# Recognition of a DUF427 protein by a helical minibinder

The target is a DUF427 domain-containing protein from Rhodospirillales, and the sequence shown may be just one domain of it.

Target: MTDESHRAEISMAGEPYVAKVAGVTVARSDRAMVLEEVYGEKSYPPVIYFPREDVAAESLQPTDHHSHCPIKGDASYFTVKADGEALENAAWTYPQPLPQAAAVKGYVAFYPDKVIVERA

Starting binder, a 65-residue minibinder: MTRAERKRRIAELEEQLEELAEEYEEAAEQGATHAELVRRFSRRYFELKDEIYELYLEDRREAQQ

Structure prediction before any mutation:
């Protein structure tokens, strides 16, 4: 479903963001991006994407789960591990995104009901 | 599931997603905080998106066969 009414808008967050699991910081970045999906004039909750190098490498364990978005491309997933917690498939990335998501190539995003994402 | 059934399911899920977006925007206009909006809407939003994206992946895989 890739009509002109469905699009991704990406911008710099412009301020620092952190991602936390059980009080433990798993990502912190001054270079986070905000991705907002828009359908016509309606938009959905924005998603914060962190540069891969700003995510604690030991917190990410790749899984074999995948998905496909017709405007963003193929997503790969991670279990997020911190402080004895393991949150299955709680983060994703687009390693080879489609053009509308090019600005977040290789960036990592987290499900906000599993990982707290907030301004630092 | 057949290709026709998959298309119908995607359309149903996209309709539910549009309804959710309307509820989200109404709550925001009525002054709900960002934290309240995330807590109230994010789980359902991502459940719908996840199912839609899995169905799109199935469609792509069948097209490659």

The site combines strands and loops. The binder's first helix lies against target Lys42 to Pro45, while its second passes target Tyr111 and Pro112 and reaches the stretch around His68. Every structure and outcome here is computed, and none is measured.

Replacements are always in the binder, and the residues they contact are the target's. Each variant is built on, and compared with, the working design, initially the starting binder.

## Tyr45His/Lys49Arg/Tyr53His

Tyr45 packs on target Tyr44 and Pro45, Lys49 pairs with Glu37, and Tyr53 hydrogen-bonds to Glu37 while resting on His68, Cys69 and Lys72. The variant ranks higher and becomes the working design. Both histidines keep much of the ring packing, and Arg49 lies on target Trp92, near the like charge of Lys72. With the Glu37 bonds gone, the contacts offer no clear explanation.

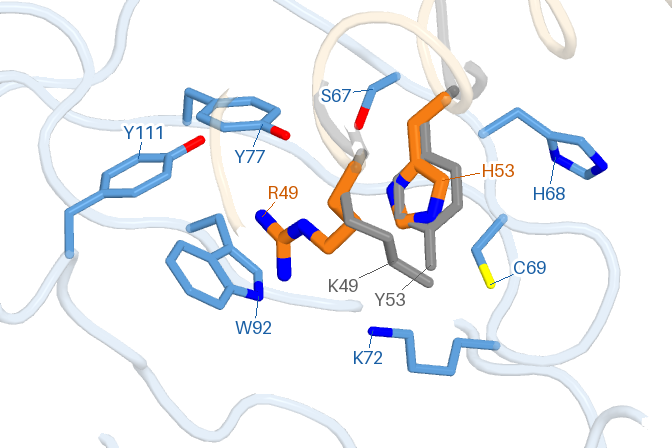
Tyr53His and Lys49Arg near target His68, Lys72 and Trp92, with old side chains gray, new ones orange and target residues blue. Here and below, any dashes link polar atoms that lie close in one sampled model; the text goes by what most predictions agree on, which may be fewer bonds.

## Leu57His/Arg60Asn

Leu57 lies along target His66 to His68, and Arg60 contacts His68 and pairs with Asp74. Computed binding goes down. His57 loses His68, and neutral Asn60 keeps its hydrogen bond there but cannot form the salt bridge, a plausible cost.

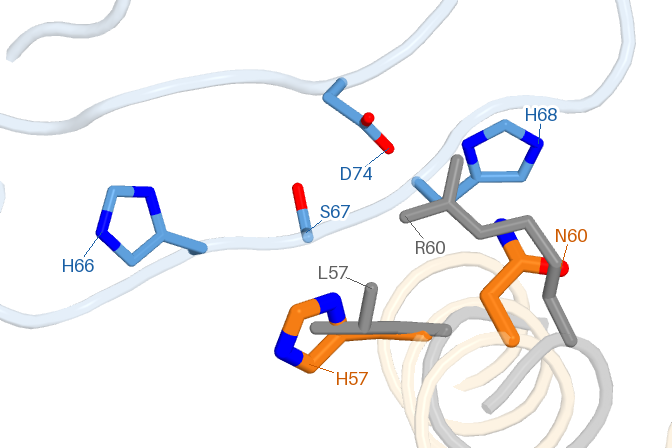
Leu57His and Arg60Asn beside target His66, His68 and Asp74.

## Glu18Asp/Arg60Met

Glu18 touches target Tyr39, and Arg60 is again the partner of Asp74. This variant ranks far lower, with no reliable placement on the target. Aspartate's shorter reach or methionine's lack of charge could be responsible.

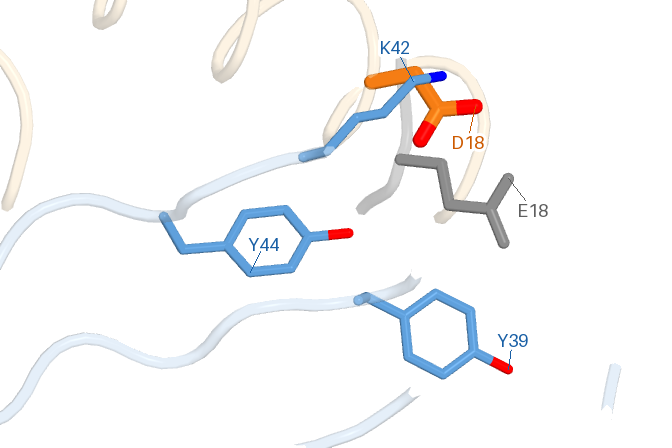
Glu18Asp near target Tyr39, Lys42 and Tyr44.

## Val38Ile/Leu57Val

Val38 rests on target Pro112, and Leu57 on His66 to His68. The pair ranks lower. The binder shifts, bringing Ile38 against target Tyr17, Pro46 and Ile48, while Val57 finds no lasting partner. Packing lost at target Tyr44 and Lys42 may outweigh the gains.

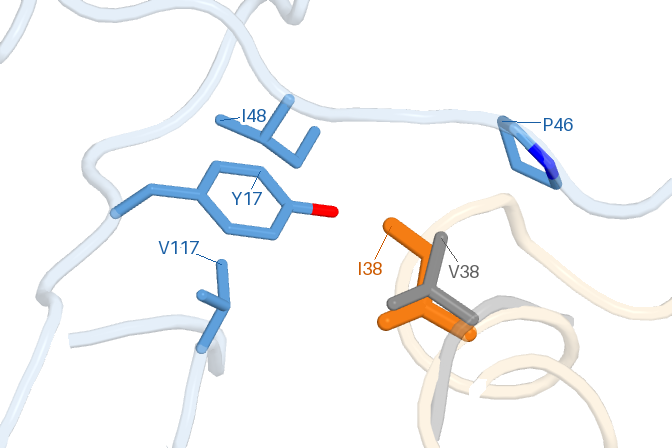
Val38Ile with target Tyr17, Pro46 and Ile48, the old binder superposed on the new pose.

## Leu17Gln/Asp50Glu

Leu17 packs against target Tyr44, and Asp50 hydrogen-bonds to Tyr111. Computed binding falls sharply, and the pose becomes uncertain. A polar amide may cover the tyrosine ring poorly, or the longer acid may misplace the hydrogen bond.

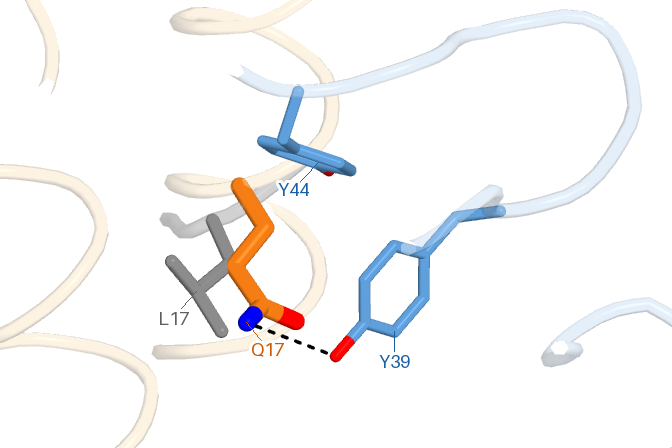
Leu17Gln near target Tyr39 and Tyr44.

## Arg49Asp/Tyr56Arg

Arg49 lies on target Trp92, and Tyr56 on His68 and Pro70. The result ranks much lower and has no dependable pose. Asp49 would bring negative charge near target Glu37, and Arg56 gives up aromatic packing, so either may contribute.

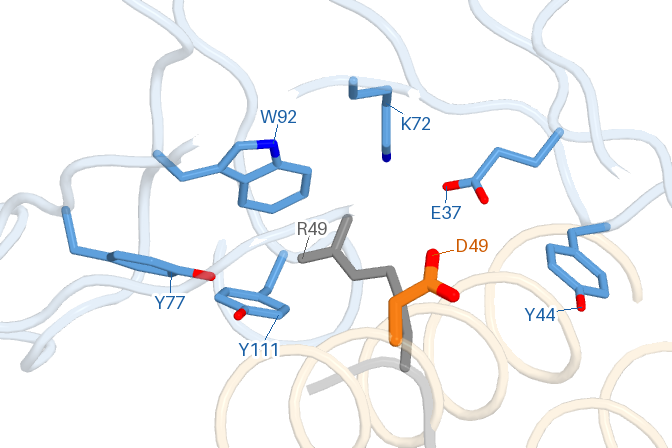
Arg49Asp near target Glu37, Lys72 and Trp92, the variant superposed on the earlier pose.

## Val38Tyr/Leu57Asn

Here the starting contacts are Val38 with target Pro112 and Leu57 with His66 to His68. Computed binding drops steeply, leaving no trustworthy model of the complex. Tyrosine may be too bulky for valine's place, though Asn57 could share the blame.

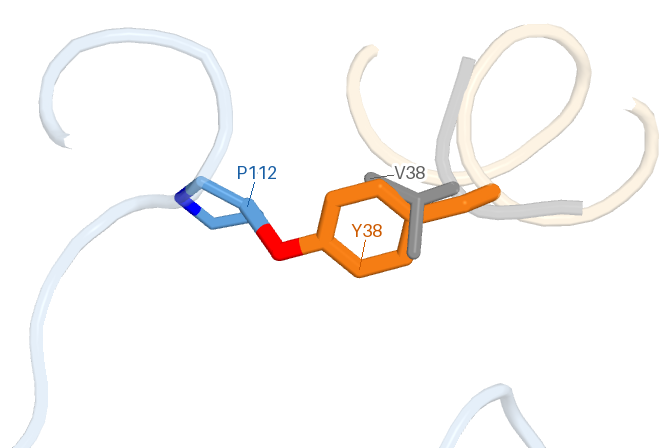
Val38Tyr beside target Pro112.

## Glu18Lys/Glu22Lys/Phe46Arg

Glu18 touches target Tyr39, Glu22 touches Lys42, and Phe46 sits among Val47, Trp92, Tyr111 and Pro112. Together the replacements rank lower. Lys18 keeps Tyr39, but Lys22 only grazes Lys42, and Arg46 pairs with Asp113 close to Lys114. Repulsion from the target's lysines probably offsets the new salt bridge.

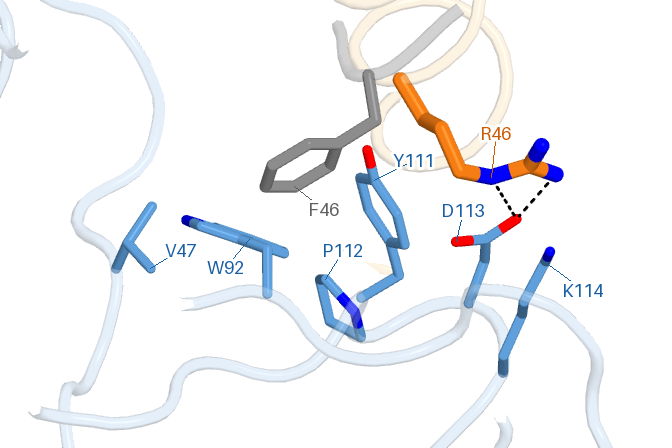
Phe46Arg among target Trp92, Tyr111, Asp113 and Lys114.

## Ala21Ser/Phe46Gln/Arg49Phe

Ala21 packs on target Tyr44, Phe46 fills the patch around Tyr111, and Arg49 meets Trp92. Computed binding goes far down, and no convincing pose emerges. Added polarity against Tyr44 and lost charge near Glu37 are possible causes, but the three changes cannot be separated.

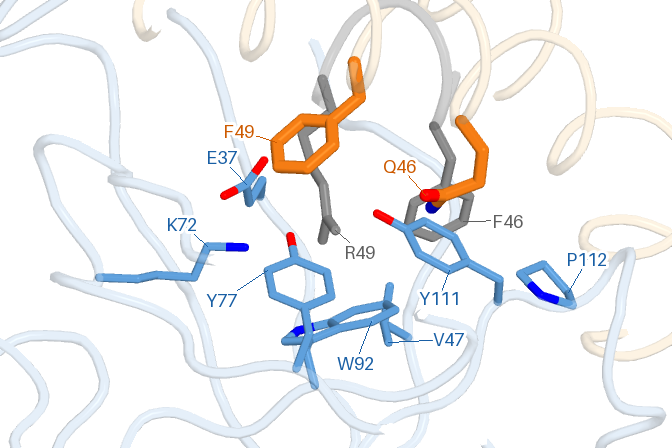
Phe46Gln and Arg49Phe near target Glu37, Trp92 and Tyr111.

## His34Leu/Asp50Arg

His34 has no persistent partner, while Asp50 bonds to target Tyr111. Computed binding goes up, and both replacements enter the working design. In a shifted pose, Leu34 nestles among target Ala13, Tyr17, Val34 and Pro46, Arg50 pairs with Asp113, and binder Tyr24 gains a hydrogen bond to Glu36. Nonpolar burial and charge complementarity probably both help.

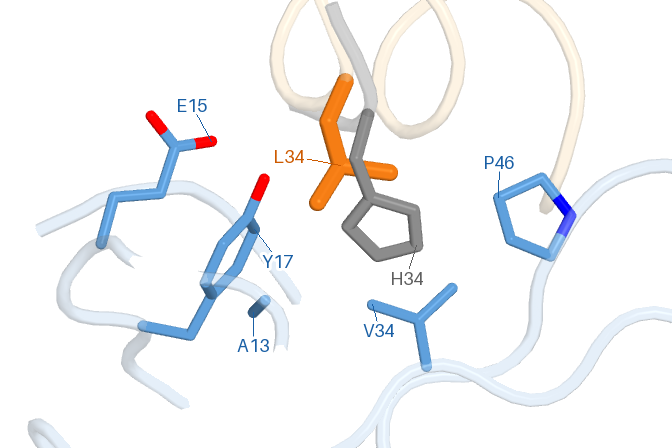
His34Leu among target Ala13, Tyr17, Val34 and Pro46, the old binder superposed on the new pose.

## Val38Trp/Phe46Ile

Val38 now touches target Ile48, and Phe46 still occupies the patch around Trp92 and Tyr111. The variant ranks far lower and cannot be placed with confidence. As with tyrosine, a large ring at position 38 may crowd the interface, although Ile46 may also fit badly.

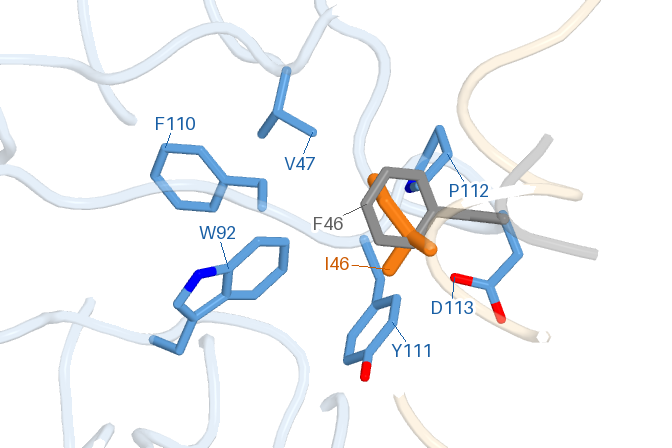
Phe46Ile near target Val47, Trp92, Tyr111 and Pro112.

## Ala28Lys/Phe46Gly

Ala28 makes no regular contact, whereas Phe46 packs on target Val47, Trp92, Tyr111 and Pro112. This combination ranks higher and is carried forward. Lys28 forms a salt bridge with target Glu36 and a hydrogen bond to Ser43, while Gly46 only brushes Tyr111 to Asp113. The phenyl ring is thus dispensable here, but the gain may come from the lysine.

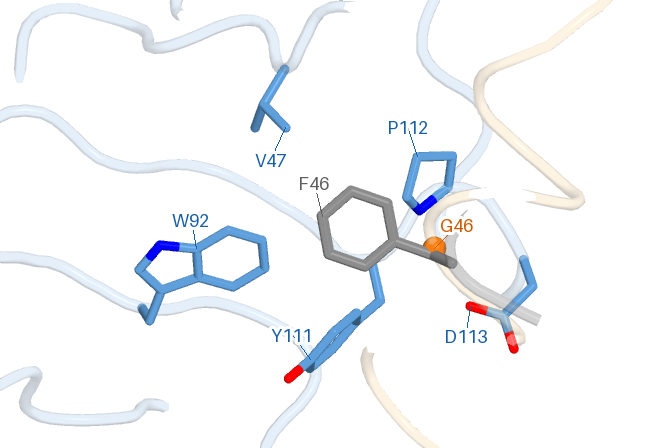
Phe46Gly beside target Trp92, Tyr111, Pro112 and Asp113.

## Ala32Leu/Leu57Gln/Asp59Asn

Ala32, in the binder's loop, and Asp59 lack stable target contacts, and Leu57 now lies on target His65. Computed binding rises, so all three join the working design. Gln57 still touches His65 and the other two remain unengaged, leaving the gain unexplained.

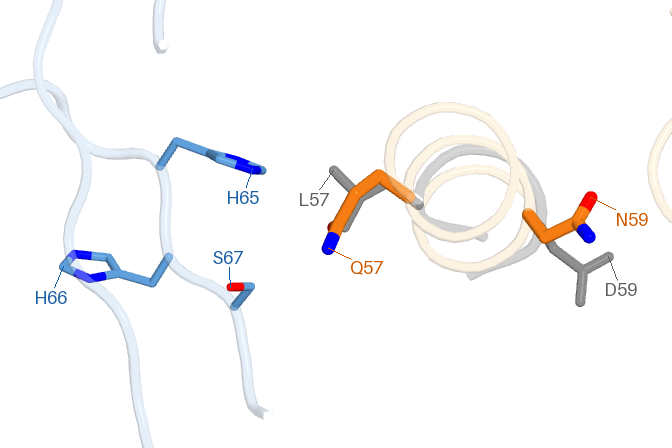
Leu57Gln and Asp59Asn with target His65, His66 and Ser67.

## Leu20Asp/Leu34Tyr/Arg49Lys

Leu20 packs on target Pro45, Leu34 fills the patch by Tyr17, and Arg49 now pairs with Glu37. The variant ranks much lower. Lys49 preserves the salt bridge, but Asp20 leaves Pro45, and Tyr34 gives up Ala13, Tyr17 and Pro46 while bonding to Glu36. Lost nonpolar packing is the likely cost.

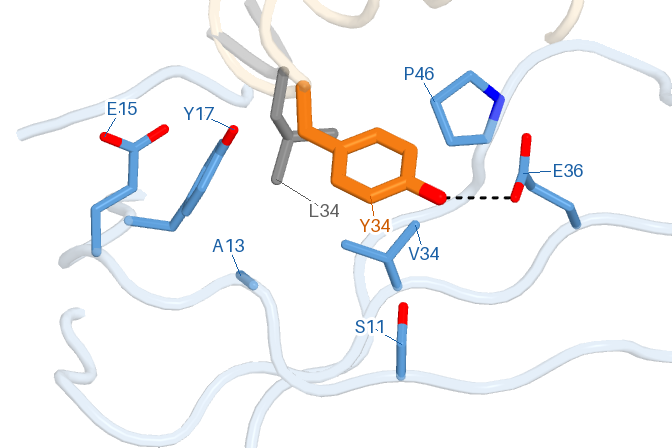
Leu34Tyr near target Tyr17, Val34, Glu36 and Pro46.

## Glu18Tyr/His45Met/Arg49His

Glu18 and Arg49 form salt bridges with target Lys42 and Glu37, respectively, and His45 hydrogen-bonds to the backbone of Pro45. Computed binding declines. Tyr18 and Met45 merely pack on the old partners, and His49 disengages, suggesting that packing alone does not replace these polar bonds.

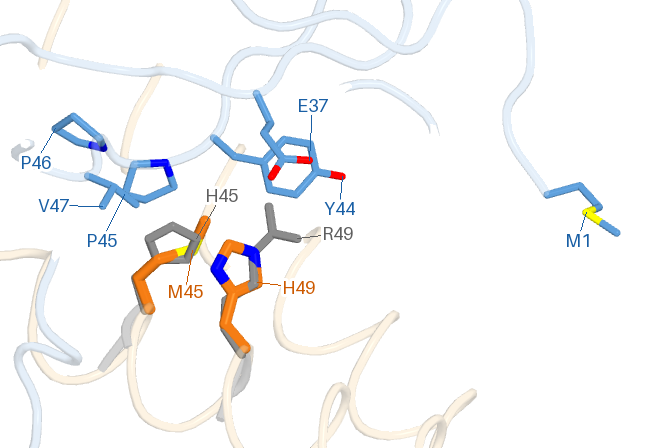
His45Met and Arg49His near target Glu37, Tyr44 and Pro45.

## Arg43Tyr/Gln57Trp

Arg43 touches target Asp113, and Gln57 touches His65. The ranking is essentially unchanged, and the working design stays as it is. Tyr43 keeps Asp113 and Trp57 spreads over His66 to His68 and Asp74, but binder Lys28 loses its salt bridge to Glu36. Gains and losses may cancel.

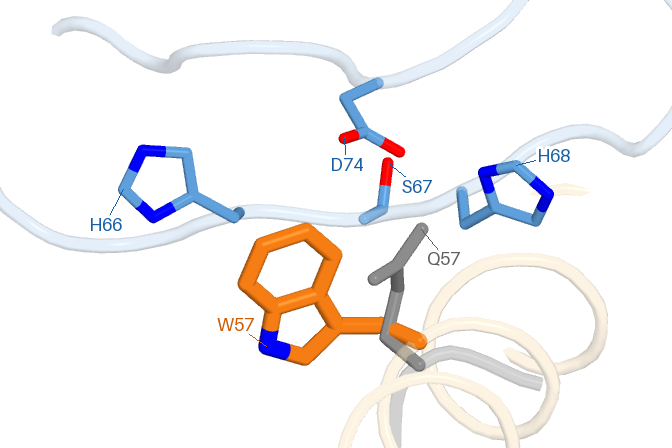
Gln57Trp with target His66, His68 and Asp74, the old binder superposed on the new pose.

## Leu34Phe/Glu47Asn

Leu34 contacts target Ala13, Tyr17, Val34 and Pro46, and Glu47 lies against Asp113. Computed binding goes down substantially. Asn47 keeps its contact, while Phe34 trades Ala13 for Ile48, which binder Val38 no longer touches. The Glu22 salt bridge to target Lys42 also disappears. As with tyrosine, a rigid ring at position 34 may disturb the fit.

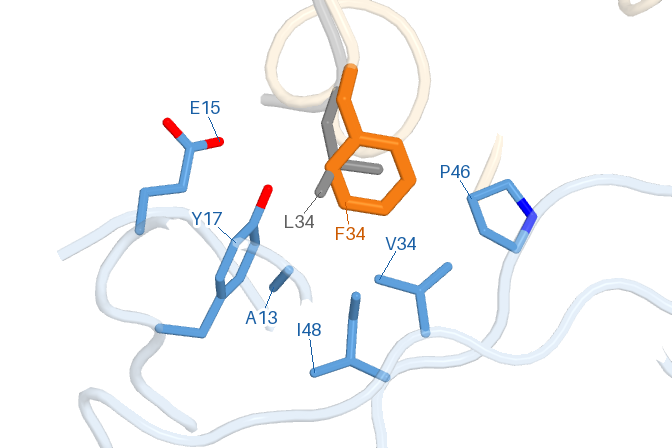
Leu34Phe among target Ala13, Tyr17, Val34, Pro46 and Ile48.

## The final design

The best design is the working design completed by Ala32Leu/Leu57Gln/Asp59Asn. It ranks far higher than the start, with a confidently predicted interface. It also carries Ala28Lys, His34Leu, Tyr45His, Phe46Gly, Lys49Arg, Asp50Arg and Tyr53His.

Final binder: MTRAERKRRIAELEEQLEELAEEYEEAKEQGLTLAELVRRFSRRHGELRREIHELYQENRREAQQ

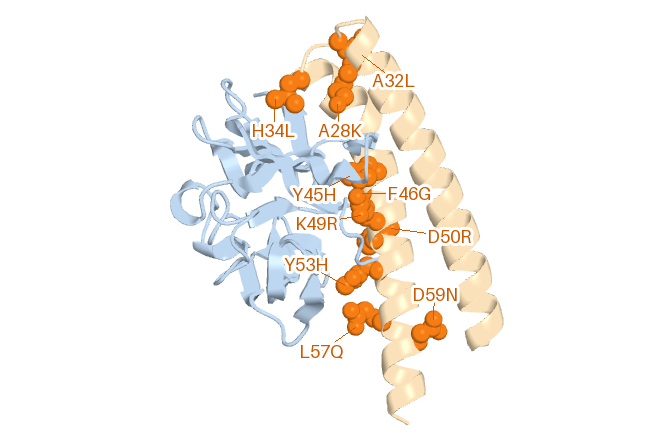
The final complex, with the target pale blue, the binder pale orange and side chains that differ from the start as orange spheres.

## What this target wants from a binder

Because replacements come in groups, each preference is an inference. The predictions favor nonpolar cover for target Tyr44 and Pro45, supplied by binder Leu17, Leu20 and Ala21, with Tyr24 adding ring packing and a hydrogen bond to Glu36. They also favor modest aliphatic side chains, Leu34 and Val38, on the patch around target Tyr17.

Around this packing, the favored charges complement the target: binder Glu18 and Glu22 face Lys42, Lys28 faces Glu36, Arg49 faces Glu37, and Arg50 faces Asp113. Binder Glu25 and His45 add hydrogen bonds to target Ser43 and the Pro45 backbone, and His53 bonds to His65. Position 46 can do without a side chain, and position 57 tolerates glutamine or tryptophan in the final setting.

The predictions argue against aromatic rings at binder positions 34 and 38, polar replacements at 17, 20 and 21, positive charge facing target Lys42, and loss of the positive charge at binder position 49.